# Mutations in a minibinder against ribosomal-protein-alanine acetyltransferase

The target is ribosomal-protein-alanine acetyltransferase from Synergistales.

Target sequence: MELDLCSSADLEGICSVEEQSSVSPWPREVIGADLSGDSPYLYLCARAGDRILGFGTVLRKGKTSELANLAVLPEFRRRGVGSQLLAGLAEIAESLGSLRMNLYVRESNTGAAKLYRLFGFSVLGRHTGYYADGEDALVMEASLPLRLPDDGDGGYPPPG

Starting binder sequence: MTEEERKIRVEVFFIYRYLAFLIGLLEDILEDNPNDEEAKKLKKKYEEEKKELRKKYHYLFDGQ

A model of the two together, with the target as the first chain:
């Protein structure tokens, strides 16, 4: 399995992973615009040969980068693909000048929050009523470089 | 989903992400200039606009 930056050639593979991993996938037009080269969104792909197994996306906002998406094919979850993508995105964000990475997660999603804490994320704040059903979002943040968990709890829940 | 609804989803995604980017720039400004009241006001405005978009078009973000 290799990690490298995605390019426009990866559009079909990224869309396929997104469709298989999300009930509300990002539109193809949005992903295509991101991959065209003048976007603040950076995409990292995990691949085996020609097959994209997963991808992750950060929005680089200067000193802070936001983990905006993290998606892994269902059959490749719990095999470290998500953790390698997160670590790779964090390393790239740090090399480009970010000091920290943040994300949003539902307050009720205690499992995702617990997993992100293993990587050094902690709750920075809360946005009251952020979700359409009235649920609050937790804002979680980690300093870069990320703390990585020992030996291999794989896959992460997607942010959001 | 109709073609018109799909176009709206695309536009909403671009607007939402632009707001996220602007909020990030304002956060950087406020880190260096914590007493910039105009930056605080704009950040609050954009955060509220982003929240309203997510609420109005919740089906774009459910399951994310």
């Amino acid at each position: 399995m290799e990690l490298d930056l995605c390019s426009s050639a990866d559009l079909e593979g990224i869309c396929s992973v997104e469709e298989q991993s999300s009930v509300s996938p990002w539109p193809r037009e949005v992903i295509g615009a991101d991959l065209s080269g003048d976007s603040p969104y950076l995409y990292l792909c995990a691949r085996a040969g020609d097959r994209i197994l997963g991808f992750g996306t950060v929005l680089r906002k200067g000193k802070t980068s936001e983990l905006a998406n993290l998606a892994v094919l269902p059959e490749f979850r719990r095999r470290g693909v998500g953790s390698q993508l997160l670590a790779g995105l964090a390393e790239i964000a740090e090399s480009l000048g970010s000091l920290r990475m943040n994300l949003y997660v539902r307050e009720s999603n205690t499992g995702a929050a617990k997993l992100y804490r293993l990587f050094g994320f902690s709750v920075l704040g809360r946005h009251t009523g952020y979700y359409a059903d009235g649920e609050d979002a937790l804002v979680m943040e980690a300093s870069l470089p990320l703390r990585l968990p020992d030996d291999g709890d794989g896959g992460y829940p997607p942010p959001g | 989903m109709t073609e018109e609804e799909r176009k709206i989803r695309v536009e909403v995604f671009f607007i939402y992400r632009y707001l996220a980017f602007l909020i990030g720039l304002l956060e950087d400004i406020l880190e260096d200039n914590p007493n910039d009241e105009e930056a605080k006001k704009l950040k609050k405005k954009y955060e509220e606009e982003k929240k309203e978009l997510r609420k109005k078009y919740h089906y774009l973000f459910d399951g994310q």

All structures are computed, and each verdict on binding comes from a predicted interface score, not a measurement.

## Tyr16His

Tyr16His, in the binder's first helix, leaves the modelled interaction about as strong as before. The tyrosine forms a hydrogen bond with target Tyr130, whereas the shorter histidine finds no consistent partner. That bond therefore seems to contribute little. The starting sequence remains the working design.

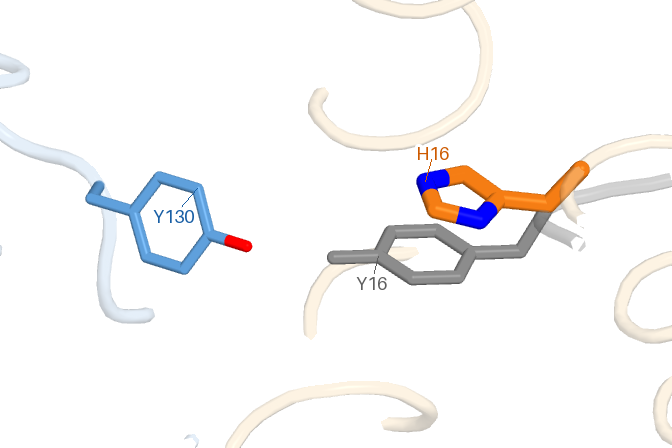
Tyr16His beside target Tyr130, with the old side chain in gray, the new one in orange and the target in blue. Only one of the repeated predictions is pictured each time, with dashes for its possible hydrogen bonds; the text goes by what most predictions agree on, which may be fewer bonds.

## Tyr59Asn

In the second helix, Tyr59Asn is essentially neutral by the score and is not kept. The tyrosine has no persistent contact with the target, while the asparagine hydrogen-bonds to target Ser24 through its own backbone. An added hydrogen bond evidently need not improve the prediction.

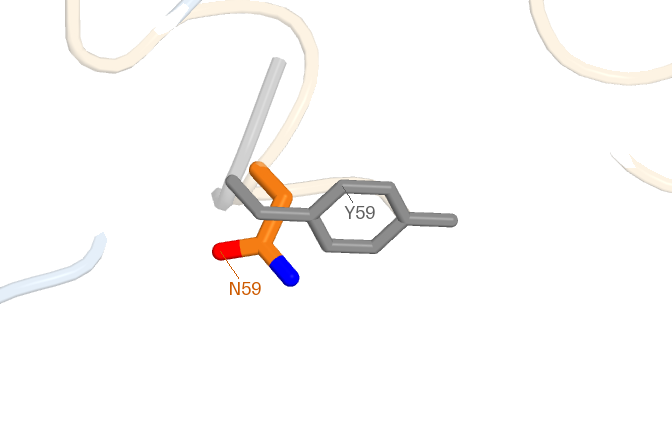
Tyr59Asn, with no target residue near enough to be drawn.

## Asp62Gly

With Asp62Gly, in the binder's C-terminal loop, the modelled interaction gets weaker. The aspartate only grazes target Ser24 and Arg106, yet the glycine variant cannot be placed reliably on the target. Losing a negative charge near the arginine may matter, as may a more flexible backbone, but neither explanation is certain. The working design keeps Asp62.

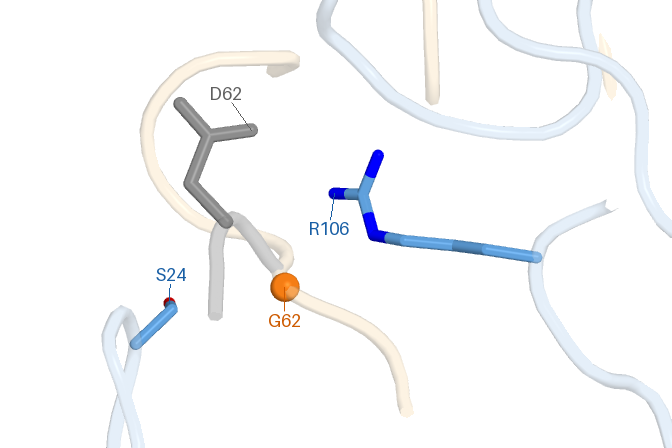
Asp62Gly, shown with target Ser24 and Arg106.

## Phe61Trp

Phe61Trp, in the same loop, makes no appreciable difference to the score. The phenylalanine brushes target Ser24, and the tryptophan makes equally marginal contact with target Ala132. The larger ring appears to find little extra surface to bury, and the mutation is dropped.

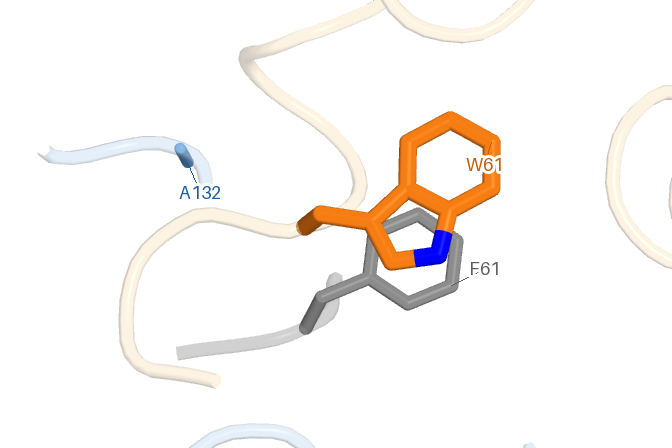
Phe61Trp, shown with target Ala132.

## Phe14His

The modelled interaction holds roughly steady with Phe14His in the first helix. Phenylalanine rests against Val30 and Ala33 on a target helix, while the smaller, more polar histidine retains only the Val30 contact. Covering target Ala33 seems dispensable, but with nothing gained the binder keeps Phe14.

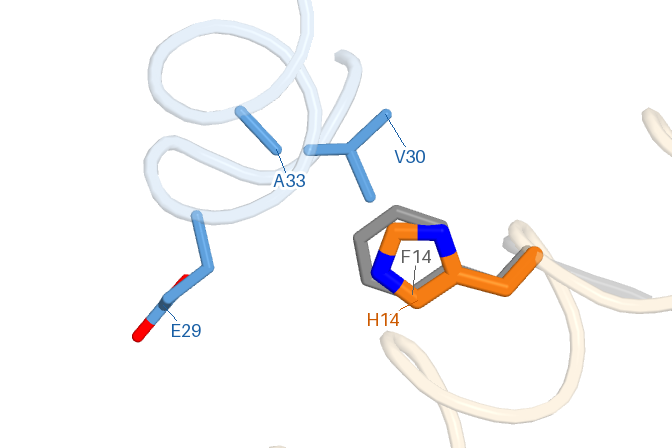
Phe14His, shown with target Glu29, Val30 and Ala33.

## Gln64Leu

Gln64Leu, at the binder's C terminus, makes the modelled interaction much stronger. The glutamine has no stable contact, whereas the leucine's backbone hydrogen-bonds to target Tyr130. Elsewhere, binder Asp28 gains a salt bridge with target Lys63.

Neither new contact uses the leucine side chain, so its effect is probably indirect. A nonpolar terminal residue may change how the loop settles and, with it, how the whole binder sits. This variant becomes the working design.

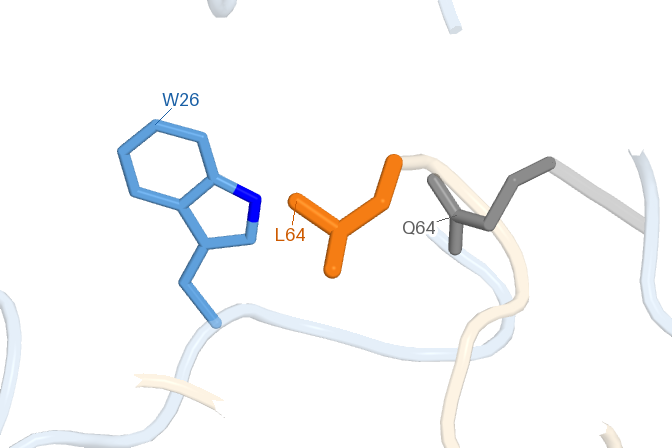
Gln64Leu, shown with target Trp26 and with the old binder laid onto the new pose.

## His58Trp

His58Trp, in the second helix, scores about level with the new working design and is not adopted. Histidine lies against target Ala132, while tryptophan only skims it. As at binder position 61, a bigger aromatic ring does not bring closer contact with this target loop.

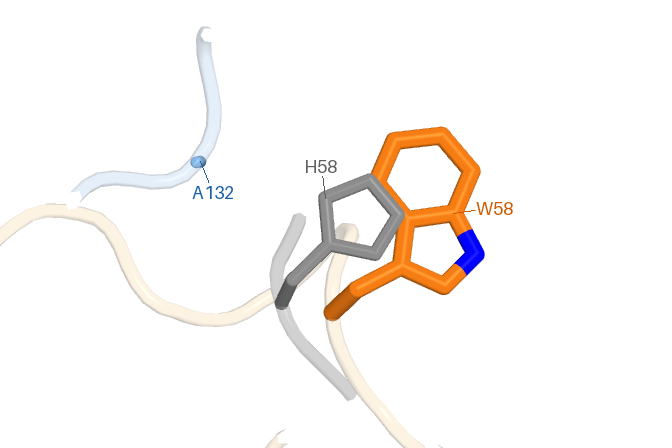
His58Trp, shown with target Ala132.

## Asp62His

The loop variant Asp62His is far inferior by the score. In the working design, the aspartate now forms a salt bridge with target Arg106, sits against target Ser24 and hydrogen-bonds to that serine through its backbone. Histidine preserves only the packing, and the salt bridge between binder Asp28 and target Lys63 also disappears.

Neither histidine nor glycine can offer the arginine a negative charge, which plausibly explains why both fare worse. The aspartate stays.

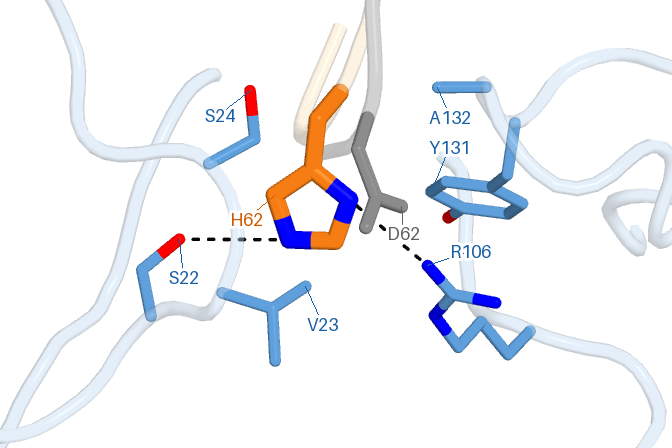
Asp62His among target Ser22, Val23, Ser24, Arg106, Tyr131 and Ala132.

## Arg9Val

Arg9Val, in the first helix, weakens the modelled interaction sharply. The arginine hydrogen-bonds to the backbone of target Ser24 and Pro25 and to the Ser24 side chain, and it lies along target Pro27. Valine makes no lasting contact. Binder Val10 also loses touch with target Pro27, and binder Asp28 loses its salt bridge to target Lys63.

This target loop appears to suit a long side chain with several hydrogen-bond donors, and valine has neither the reach nor the donors. The binder retains Arg9.

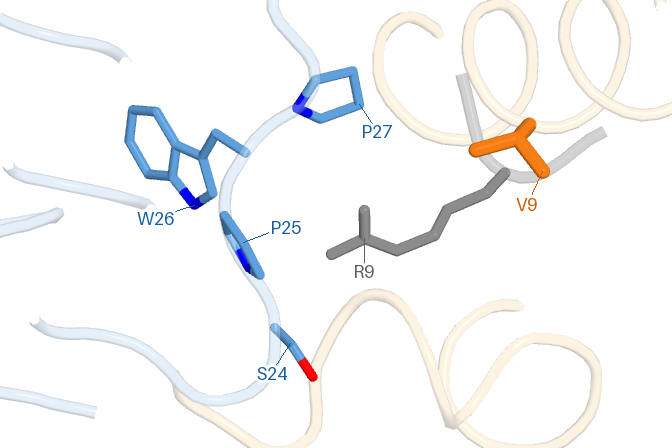
Arg9Val, shown with target Ser24, Pro25, Trp26 and Pro27.

## Leu64Val

At the C terminus, Leu64Val is inferior by the score, so leucine stays. The backbone hydrogen bond to target Tyr130 gives way to a contact between valine and target Pro159, which suggests that the tail shifts. Binder Tyr16 regains its hydrogen bond to target Tyr130 without making up the difference. Hydrophobicity alone seems insufficient here, and leucine's greater length or different branching may matter.

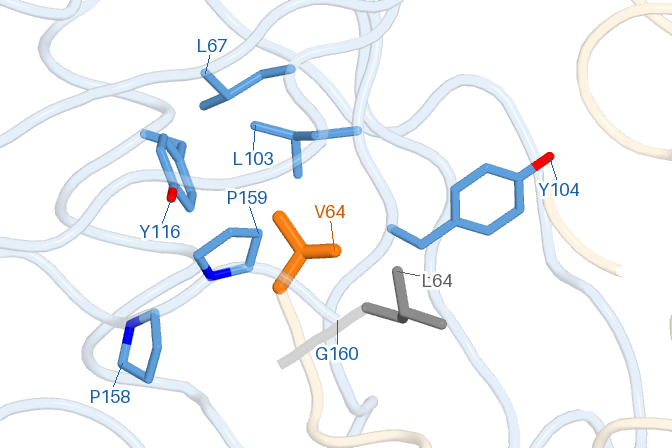
Leu64Val, with the old binder laid onto the new pose and target residues including Tyr104, Pro158 and Pro159.

## Phe13Met

The modelled interaction gets stronger with Phe13Met in the first helix. Both side chains lie against target Trp26, Pro27 and Val30, so the contacts alone do not explain the gain. Flexible methionine may conform to this nonpolar patch better than a rigid ring does. The mutation joins Gln64Leu in the working design.

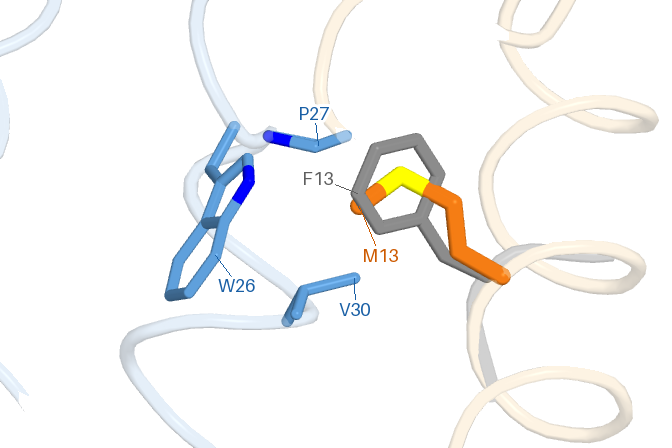
Phe13Met, shown with target Trp26, Pro27 and Val30.

## Arg54Val

Arg54Val, in the second helix, gives a weaker modelled interaction and is discarded. The arginine leans on target Tyr130 and hydrogen-bonds to its backbone, while valine maintains neither contact. The backbone of binder Gly63 also loses a hydrogen bond to target Trp26. As at binder position 9, a long hydrogen-bond donor seems useful for reaching a target loop.

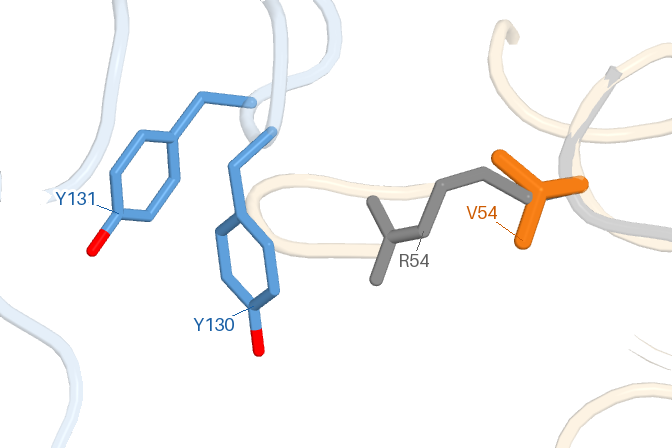
Arg54Val, shown with target Tyr130 and Tyr131.

## Ala20His

Ala20His, in the first helix, is superior by the score. Alanine scarcely reaches target Lys61, whereas histidine hydrogen-bonds to Glu66 and rests against Tyr104, both on target strands. In addition, binder Phe14 now meets target Glu29, binder Leu25 meets target Lys61, and the backbone of binder Asp28 hydrogen-bonds to target Lys63.

The imidazole probably fills unused space while suiting both an acidic and an aromatic neighbour. The mutation is carried into the working design.

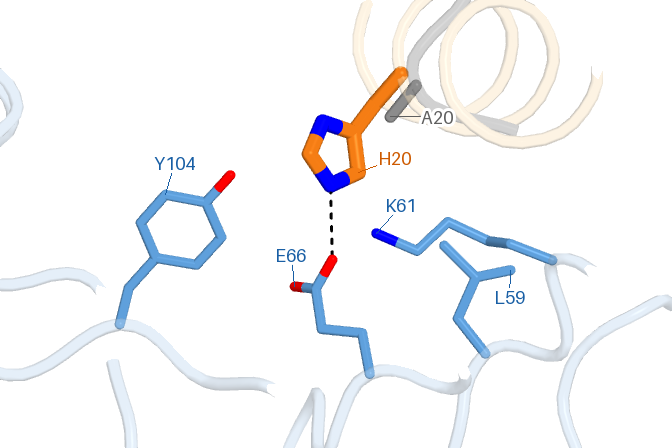
Ala20His among target Leu59, Lys61, Glu66 and Tyr104.

## Phe21Tyr

One residue along, Phe21Tyr leaves the score essentially unchanged. Either ring contacts target Pro40 and Leu59, and the added hydroxyl gains no hydrogen bond to the target. Binder Asp62 loses a hydrogen bond to the backbone of target Ala132 at no evident cost. The working design keeps phenylalanine.

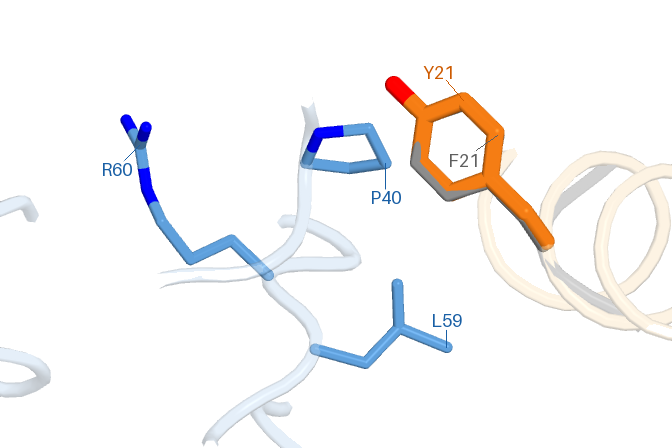
Phe21Tyr, shown with target Pro40, Leu59 and Arg60.

## His58Ile

With His58Ile in the second helix, the modelled interaction is neither clearly stronger nor weaker. Histidine now both touches target Ala132 and hydrogen-bonds to its backbone. Isoleucine gives up that bond but lies against target Tyr131 as well as Ala132, so broader nonpolar contact may offset the loss. The mutation is not kept.

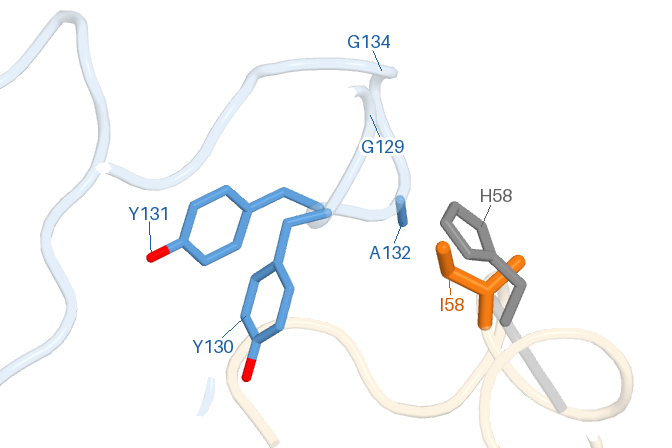
His58Ile, shown with target Gly129, Tyr130, Tyr131, Ala132 and Gly134.

## Arg17Ser

Arg17Ser, in the middle of the first helix, is markedly inferior by the score. The arginine forms a salt bridge with target Asp34 and lies across target Val30 and Tyr41. The serine variant has no dependable predicted placement, so its contacts cannot be described. A short, neutral side chain presumably forfeits both the charge pairing and the packing, and the binder keeps Arg17.

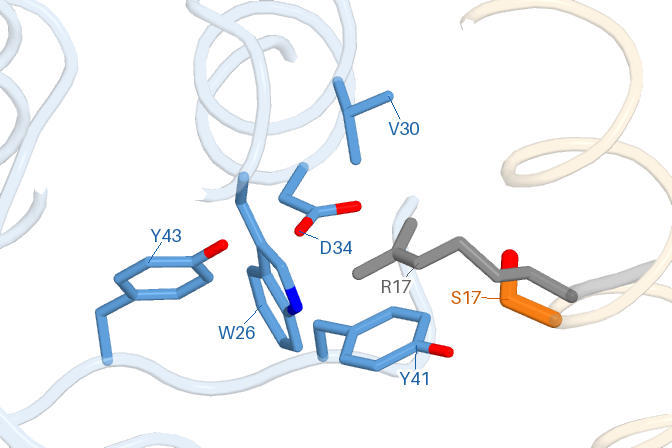
Arg17Ser laid onto the earlier design's pose, with target Trp26, Val30, Asp34, Tyr41 and Tyr43.

## Val10Ile

Val10Ile, in the first helix, has little effect on the modelled interaction. Both residues contact target Pro27 and Glu29, although in the variant binder Phe14 no longer meets that glutamate. The extra carbon seems to be tolerated without benefit, and valine stays.

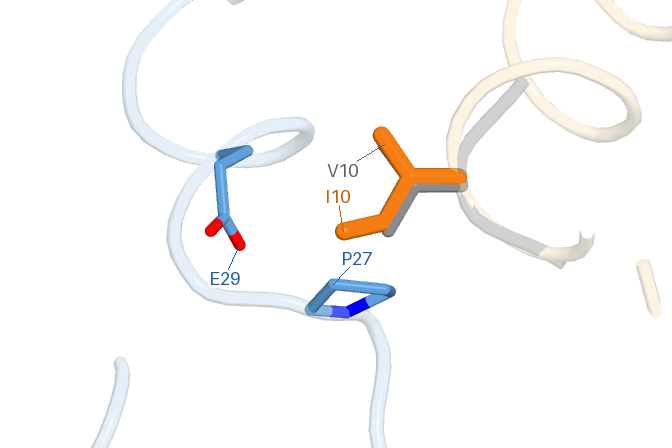
Val10Ile, shown with target Pro27 and Glu29.

## Phe13Met/Ala20His/Gln64Leu

The best design overall carries Phe13Met/Ala20His/Gln64Leu. It is far superior to the starting binder by the score, and its interface is predicted with confidence.

Final binder sequence: MTEEERKIRVEVMFIYRYLHFLIGLLEDILEDNPNDEEAKKLKKKYEEEKKELRKKYHYLFDGL

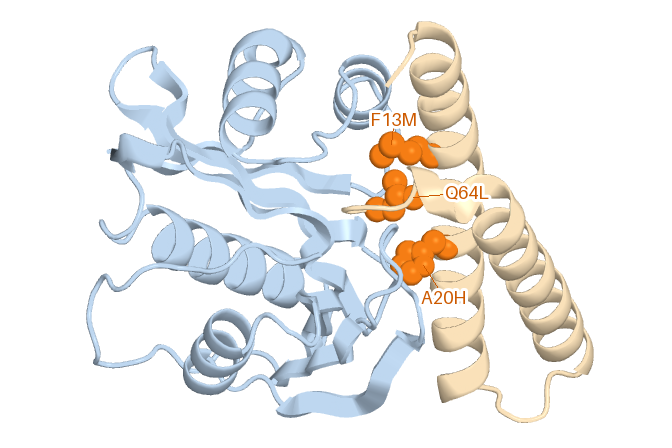
The final complex, with the target in pale blue, the binder in pale orange and the Phe13Met/Ala20His/Gln64Leu side chains as orange spheres.

The predictions favor a first helix that combines nonpolar packing with long polar side chains. Methionine is preferred to phenylalanine at binder position 13, over target Trp26, Pro27 and Val30. On either side, binder Arg9 bonds to the target loop at Ser24 and Pro25, and binder Arg17 pairs with target Asp34. At binder position 20, histidine is preferred to alanine and reaches target Glu66 and Tyr104. Further salt bridges, not tested by direct mutation, link binder Arg6 to target Glu29, binder Asp28 and Asp32 to target Lys63, and binder Glu31 to target Arg100.

Toward the binder's C terminus, the predictions favor arginine at position 54 against target Tyr130 and aspartate at position 62 opposite target Arg106. They also prefer leucine to glutamine or valine at position 64, although the leucine has no steady target contact in the final model and its role remains uncertain.

The changes to avoid, by the score, are short replacements for binder Arg9, Arg17 or Arg54 and loss of the acidic side chain at position 62. The substitutions tried at binder positions 10, 14, 16, 21, 58, 59 and 61 leave predicted binding about the same, which suggests some freedom there but little to gain from simply adding bulk.